# Minibinder variants against a bacterial YdhG-like domain-containing protein

Target sequence: MASPVDDYLQTPGPWRDEMQALRPVLLDSGLDEALKWAKPCYAHAGENIAIMQPMKDFLALMFFKGALVDDPDGILREQGPNSRAAKRLEFTGVEAIRAAEPQLRALVASAIAVEASGAKLPPRGELELPEELTEALADDAELSAAFDALTPGRQRGYALHIAGAKQAETRRNRVAKHRPRILAGKGLRD

Starting binder: SEEIREAIDELRVVAKEIVEENAGAVGSDLFPAAFEWHEKNYGLEIYDFSDAEMEEVEEIIRAN

The two are predicted to dock like this:
Amino acid sequence: MASPVDDYLQTPGPWRDEMQALRPVLLDSGLDEALKWAKPCYAHAGENIAIMQPMKDFLALMFFKGALVDDPDGILREQGPNSRAAKRLEFTGVEAIRAAEPQLRALVASAIAVEASGAKLPPRGELELPEELTEALADDAELSAAFDALTPGRQRGYALHIAGAKQAETRRNRVAKHRPRILAGKGLRD
Amino acid sequence: SEEIREAIDELRVVAKEIVEENAGAVGSDLFPAAFEWHEKNYGLEIYDFSDAEMEEVEEIIRAN
Repeated sequence: MASPVDDYLQTPGPWRDEMQALRPVLLDSGLDEALKWAKPCYAHAGENIAIMQPMKDFLALMFFKGALVDDPDGILREQGPNSRAAKRLEFTGVEAIRAAEPQLRALVASAIAVEASGAKLPPRGELELPEELTEALADDAELSAAFDALTPGRQRGYALHIAGAKQAETRRNRVAKHRPRILAGKGLRD
Repeated sequence: SEEIREAIDELRVVAKEIVEENAGAVGSDLFPAAFEWHEKNYGLEIYDFSDAEMEEVEEIIRAN
């Protein structure tokens, strides 16, 4: 009987040949295959190791704990500036997958060892406010009270957005721009 | 957790906008875009979500 991943890969679509090239390497490594979140996902002892994510410009193989995986050649890519765990391989052809096979097998073996060891990333750190936000809150009691009344998620959202600007003046401008929304008790995108 | 529940609830409100901003992409192909949104707006990544919470995110995006 065909598995859900077999059915997924029978459907024509972008990166199908590349996913079919990756699959035997992951299976030979002893991972447990399932379709999760509509994507081929690979687990060890009930813990997710990696997931295939076909994207517009490449096929990604994302490692859930990529930051803990031994990557001596530095081939794993960051997922984003606020991402601390997941990293991914990016492929644009079957030939690239075949060339990377020894490194891929080593990355999978390392990821399995990470799970076997019980290693975890540290918890997310406490919210650190950018200096410009801290200054604005110190200078504006109404804004400070409104910010403090926001949920932790809304506070973090503003802090990350303001901190994302490279220049201090831009960070100050973001605080000023969002002041009315903060006073209304709203998050960045409410 | 409370922060993750909050982020998922907000995703339900903005999901149509995310789908529309990614014109030409359909269905589960926007699953990574949802997590890019969570990363940018909440500093959350897939590692922070339970499997059930990730399923909920996929369902929200697929429905829009």

The structures, like the effect of each sequence change, were predicted by computer rather than measured.

## Helices 2 and 3 and the loop between them

The first mutant, E21→D/E58→L in binder helices 1 and 3, was a predicted loss and was dropped. The shorter aspartate gave up a glancing contact with target R189, while leucine lay against target W37 as the glutamate had. New bonds even formed to target R88 and N82, so the contacts do not readily explain the result.

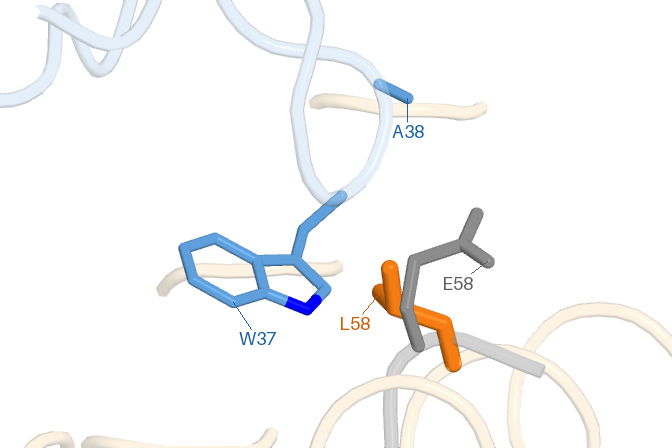
E58→L beside target W37 and A38, with the old side chain gray, the new one orange and target residues blue. The close-ups each come from a single predicted structure, whose polar contacts are dashed; the discussion ignores those that don't recur across predictions.

E39→D/E55→D shortened acids in helices 2 and 3 and was predicted to be harmless but no better, so the start remained the running best. Binder D39 kept its hold on target G80 and N82 and added hydrogen bonds to N82 and S83, while binder D55 hydrogen-bonded to target W37. Extra polar contacts may bring little when their partners must first shed water.

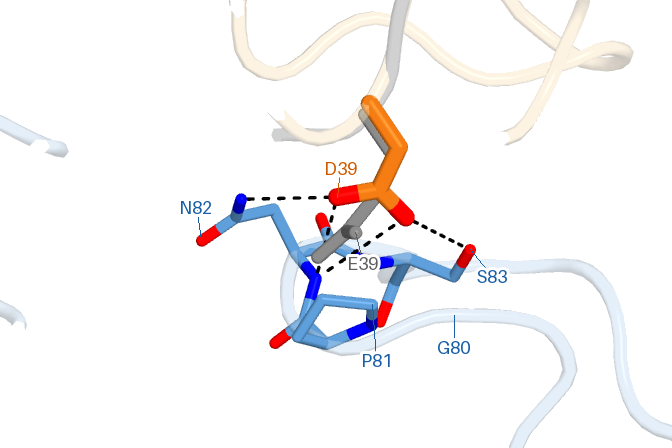
E39→D against target G80, P81, N82 and S83.

With P32→T/E45→K/D48→V/D51→P, spanning helix 2, the following loop and helix 3, computed binding fell sharply. The mutant could not be placed reliably on the target. Previously, binder P32 had touched target Q53 and M55, the two loop acids had engaged target R84, and binder D51 had met target W37 and N48. A lysine near arginine or a proline in helix 3 could be responsible, but no swap was isolated.

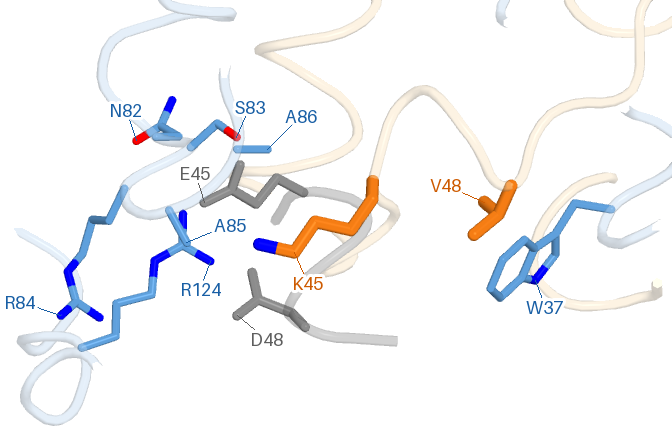
E45→K and D48→V with target W37, N82 to A86 and R124.

E6→A/E55→D, in helices 1 and 3, was a large predicted loss, with no dependable model of the complex. Binder E6 had hydrogen-bonded to target T151 and the backbone of G153, which an alanine side chain cannot do. Since E55→D had been tolerated alongside E39→D, position 6 is the likelier cause.

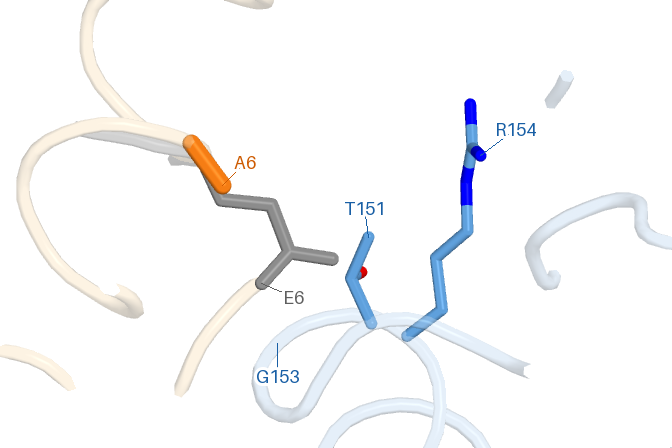
E6→A near target T151, G153 and R154.

E39→D/E45→P/D48→E/M54→K, running from helix 2 to helix 3, was predicted to bind far worse, and its placement was uncertain. Binder M54 had rested on target W37, and lysine may suit that aromatic surface poorly. Proline also removed the acid at binder position 45, which had bonded to target S83 through A86, so the blame cannot be assigned.

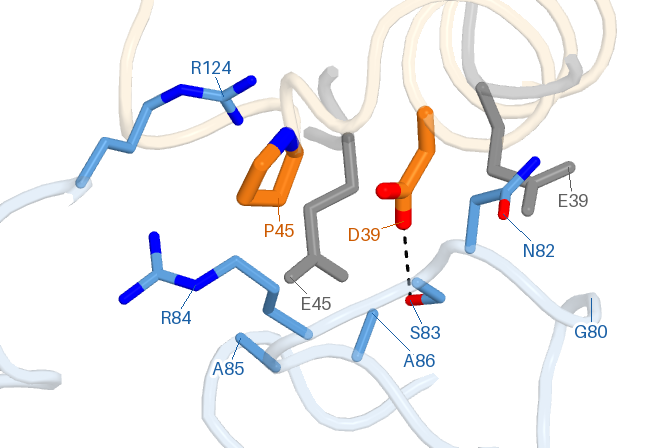
E39→D and E45→P with target G80, N82 to A86 and R124.

P32→M/E39→D, both in helix 2, gave a predicted gain and became the running best. Binder P32 had touched target Q53 and M55, and methionine settled against M55 alone, while binder S28 and D29 picked up contacts on that same strand. Binder D39 stayed on target N82. Because the earlier pair containing E39→D was neutral, methionine probably mattered more, offering a flexible hydrophobic side chain and a backbone better suited to a helix.

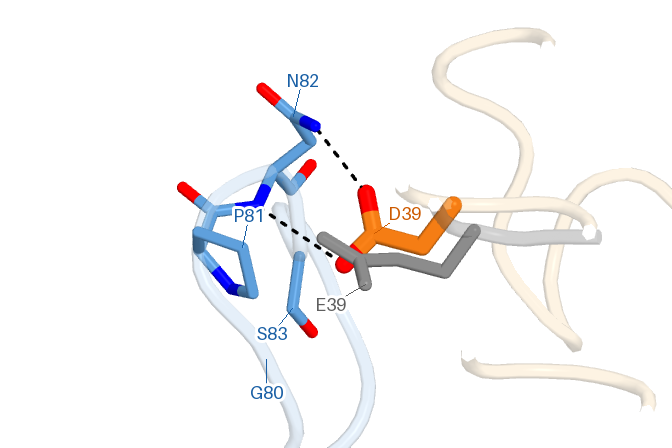
E39→D alongside target G80 to S83.

## The acids of helix 1 and the connecting loop

Computed binding went down steeply with E3→D/M54→W, in helices 1 and 3, and no trustworthy complex emerged. Binder E3 had formed salt bridges with target R124 and R156, and binder M54 had nestled against target W37 and F64. Aspartate may have been too short, or tryptophan too bulky.

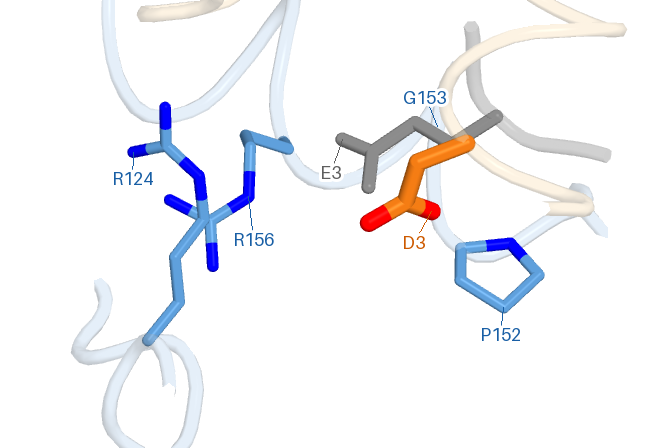
E3→D near target R124, P152, G153 and R156.

E10→N/E45→H, in helix 1 and the connecting loop, was predicted to be very harmful and left the binder's position unresolved. Binder E10 had hydrogen-bonded to the backbone of target R189, though close to the like charge of target D190, and binder E45 had paired with target R84. Removing both acids may have cost attraction to this arginine-rich surface.

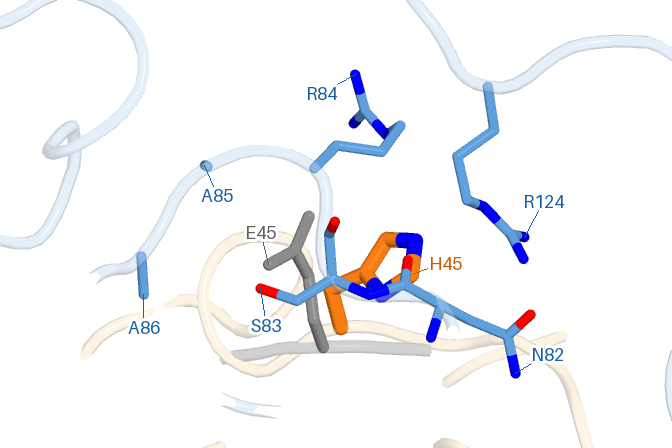
E45→H laid onto the earlier design's pose, with target N82 to A86 and R124.

D29→E/D48→E lengthened acids in helix 2 and the connecting loop, produced a large predicted gain and was carried forward. Binder E29 kept the same contacts with target M55 and K56, while position 48 lost its salt bridge to target R84. Elsewhere, binder M32 moved from target M55 to M62, binder E36 reached target G80, and binder D39 bonded to the target R84 backbone, as binder E3 let go of target R156. The benefit may lie in this resettling, since neither swapped residue gained a contact.

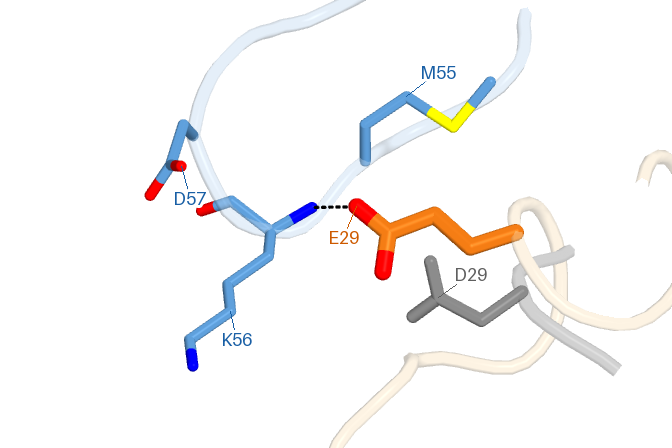
D29→E beside target M55, K56 and D57.

## Around target W37 and R84

V13→A/M54→S, in helices 1 and 3, was predicted to bind far worse than the running best. Binder position 13 only grazed target R189 before and after. At position 54, serine still touched target W37 but no longer reached F64, and binder F31 came away from target K39. With the lysine and tryptophan mutants, this suggests that the aromatic pair favors a long, pliable, nonpolar partner, although M54 was never changed alone.

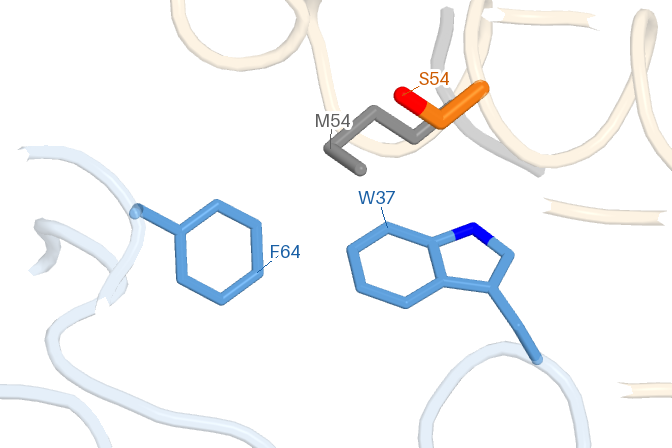
M54→S against target W37 and F64.

V13→N/G27→E/E45→P/E58→L touched all three helices and the connecting loop. Computed binding went up, making this the running best. Where glycine had made no lasting contact, binder E27 formed a salt bridge with target K39, a plausible contributor. Binder N13 remained peripheral and L58 stayed on target W37. Proline 45 gave up the salt bridge to target R84, but binder D39 took it over, so an acid at 45 was dispensable here. Both E45→P and E58→L had appeared in losing mutants, a reminder that a group's outcome need not describe each swap.

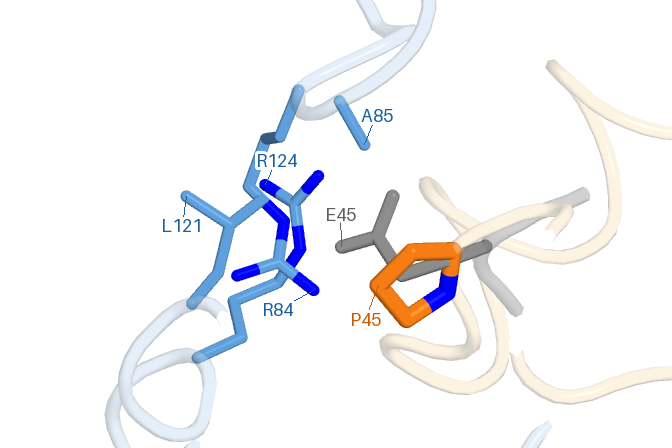
E45→P with target R84, A85, L121 and R124.

E10→I/E29→I/G43→D/D51→A, also spread over the three helices and the connecting loop, brought a large predicted loss and no reliable placement. Binder E10 had paired with target R154, binder E29 had bonded to the target K56 backbone, and the backbone of binder G43 had bonded to target R84. Binder D51 had held target K36 by a salt bridge and W37 and N48 by hydrogen bonds. Nonpolar side chains cannot replace those charge pairs, and the loop may need glycine's freedom, but the effects cannot be separated.

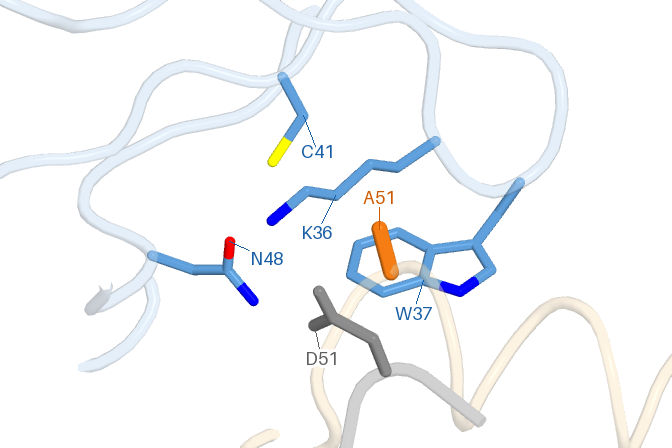
D51→A laid onto the earlier design's pose, with target K36, W37, C41 and N48.

## The contact faces of helices 1 and 2

E6→F/E48→Y put aromatic rings in helix 1 and the connecting loop, and computed binding dropped a long way. Binder E6 had lain against target T151, whereas phenylalanine met target R189. Binder E48 had by now found a salt bridge with target K120, which tyrosine traded for a brush with target L121. Binder V26 also lost target K56, and binder E36 lost a hydrogen bond to target N82, suggesting a wider disturbance.

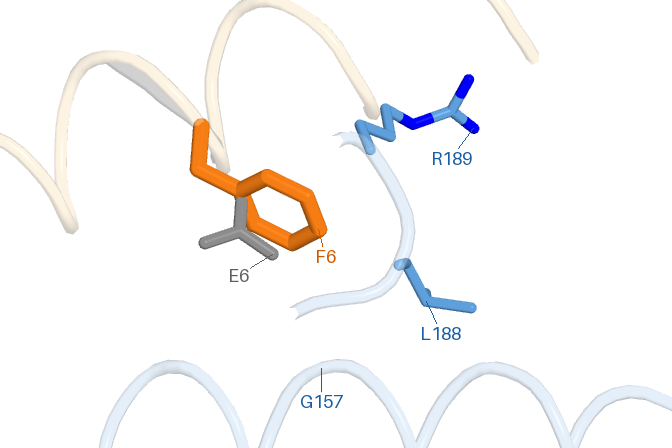
E6→F with the old binder laid onto the new pose, near target G157, L188 and R189.

M32→P/E36→A, both in helix 2, was predicted to be strongly harmful. Binder M32 had fitted against target Q53, M62 and Q79, a patch that proline only skimmed. Alanine 36 still touched target N82 but lost the hydrogen bonds to it and the contact with target G80. Either swap could matter, and the result agrees with the earlier gain when methionine came in.

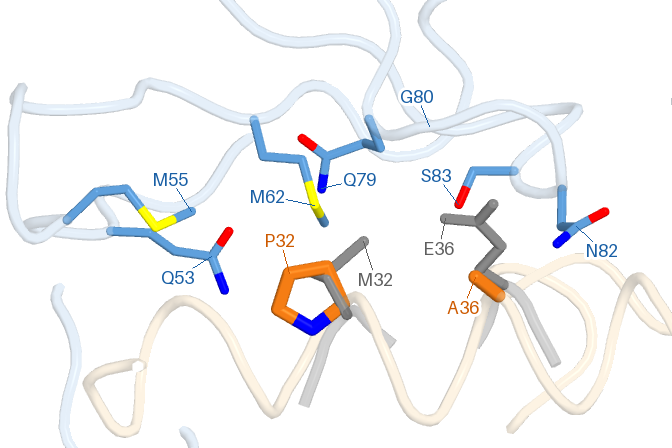
E36→A and M32→P with target Q53, M55, M62, Q79, G80, N82 and S83.

G24→P/E36→N/N41→T/Y47→L, in helix 2 and its flanking loops, was a large predicted loss, with a complex too uncertain to read. Binder G24 and N41 had hardly met the target, but binder E36 had bonded to target N82. Binder Y47 had lain against target K65, A85 and K120 while hydrogen-bonding to the L121 backbone. Leucine lacks both ring and hydroxyl, though the change at 36 or a loop stiffened by proline could also be responsible.

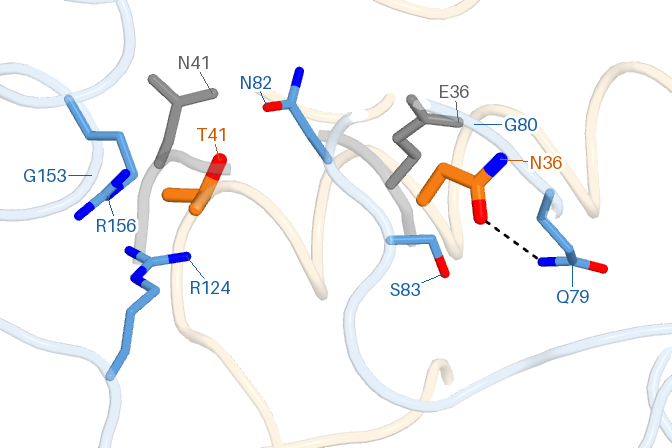
E36→N and N41→T with target Q79, G80, N82, S83, R124, G153 and R156.

## The whole interface

The best design overall carried V13→N/G27→E/D29→E/P32→M/E39→D/E45→P/D48→E/E58→L and was predicted to bind far better than the start.

Final binder: SEEIREAIDELRNVAKEIVEENAGAVESELFMAAFEWHDKNYGLPIYEFSDAEMEEVLEIIRAN

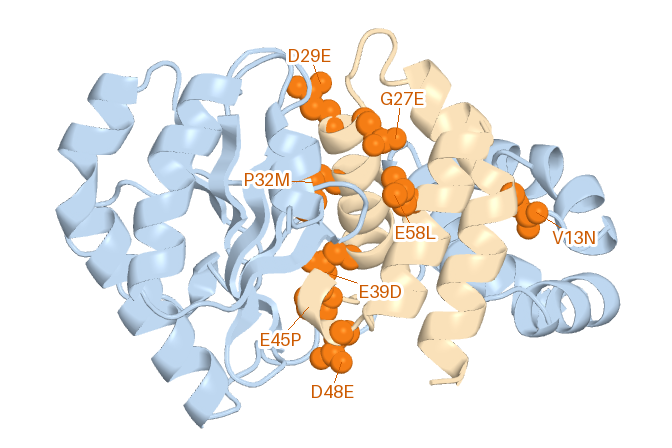
The final complex, with the target pale blue, the binder pale orange and side chains that differ from the start as orange spheres.

The predictions favor an acidic binder with a few well-fitted hydrophobic contacts, though every mutant combined swaps, so each preference is an inference. Methionine suits binder position 32, against target Q53, M62 and Q79, and position 54, against target W37 and F64. Aromatic residues at 31 and 47 cover target W37 and the K65/A85 patch. Around them, binder acids at 10, 27, 39, 48 and 51 meet target R154, K39, R84/R124, K120 and K36 respectively, while glutamates at 6, 29 and 36 engage target T151, K56 and N82.

Binder positions 13, 45 and 58 appear to allow some change. The predictions argue against proline at 32, a small, charged or very bulky residue at 54, alanine or phenylalanine at 6, and combinations that remove the acids at 10, 36, 48 or 51.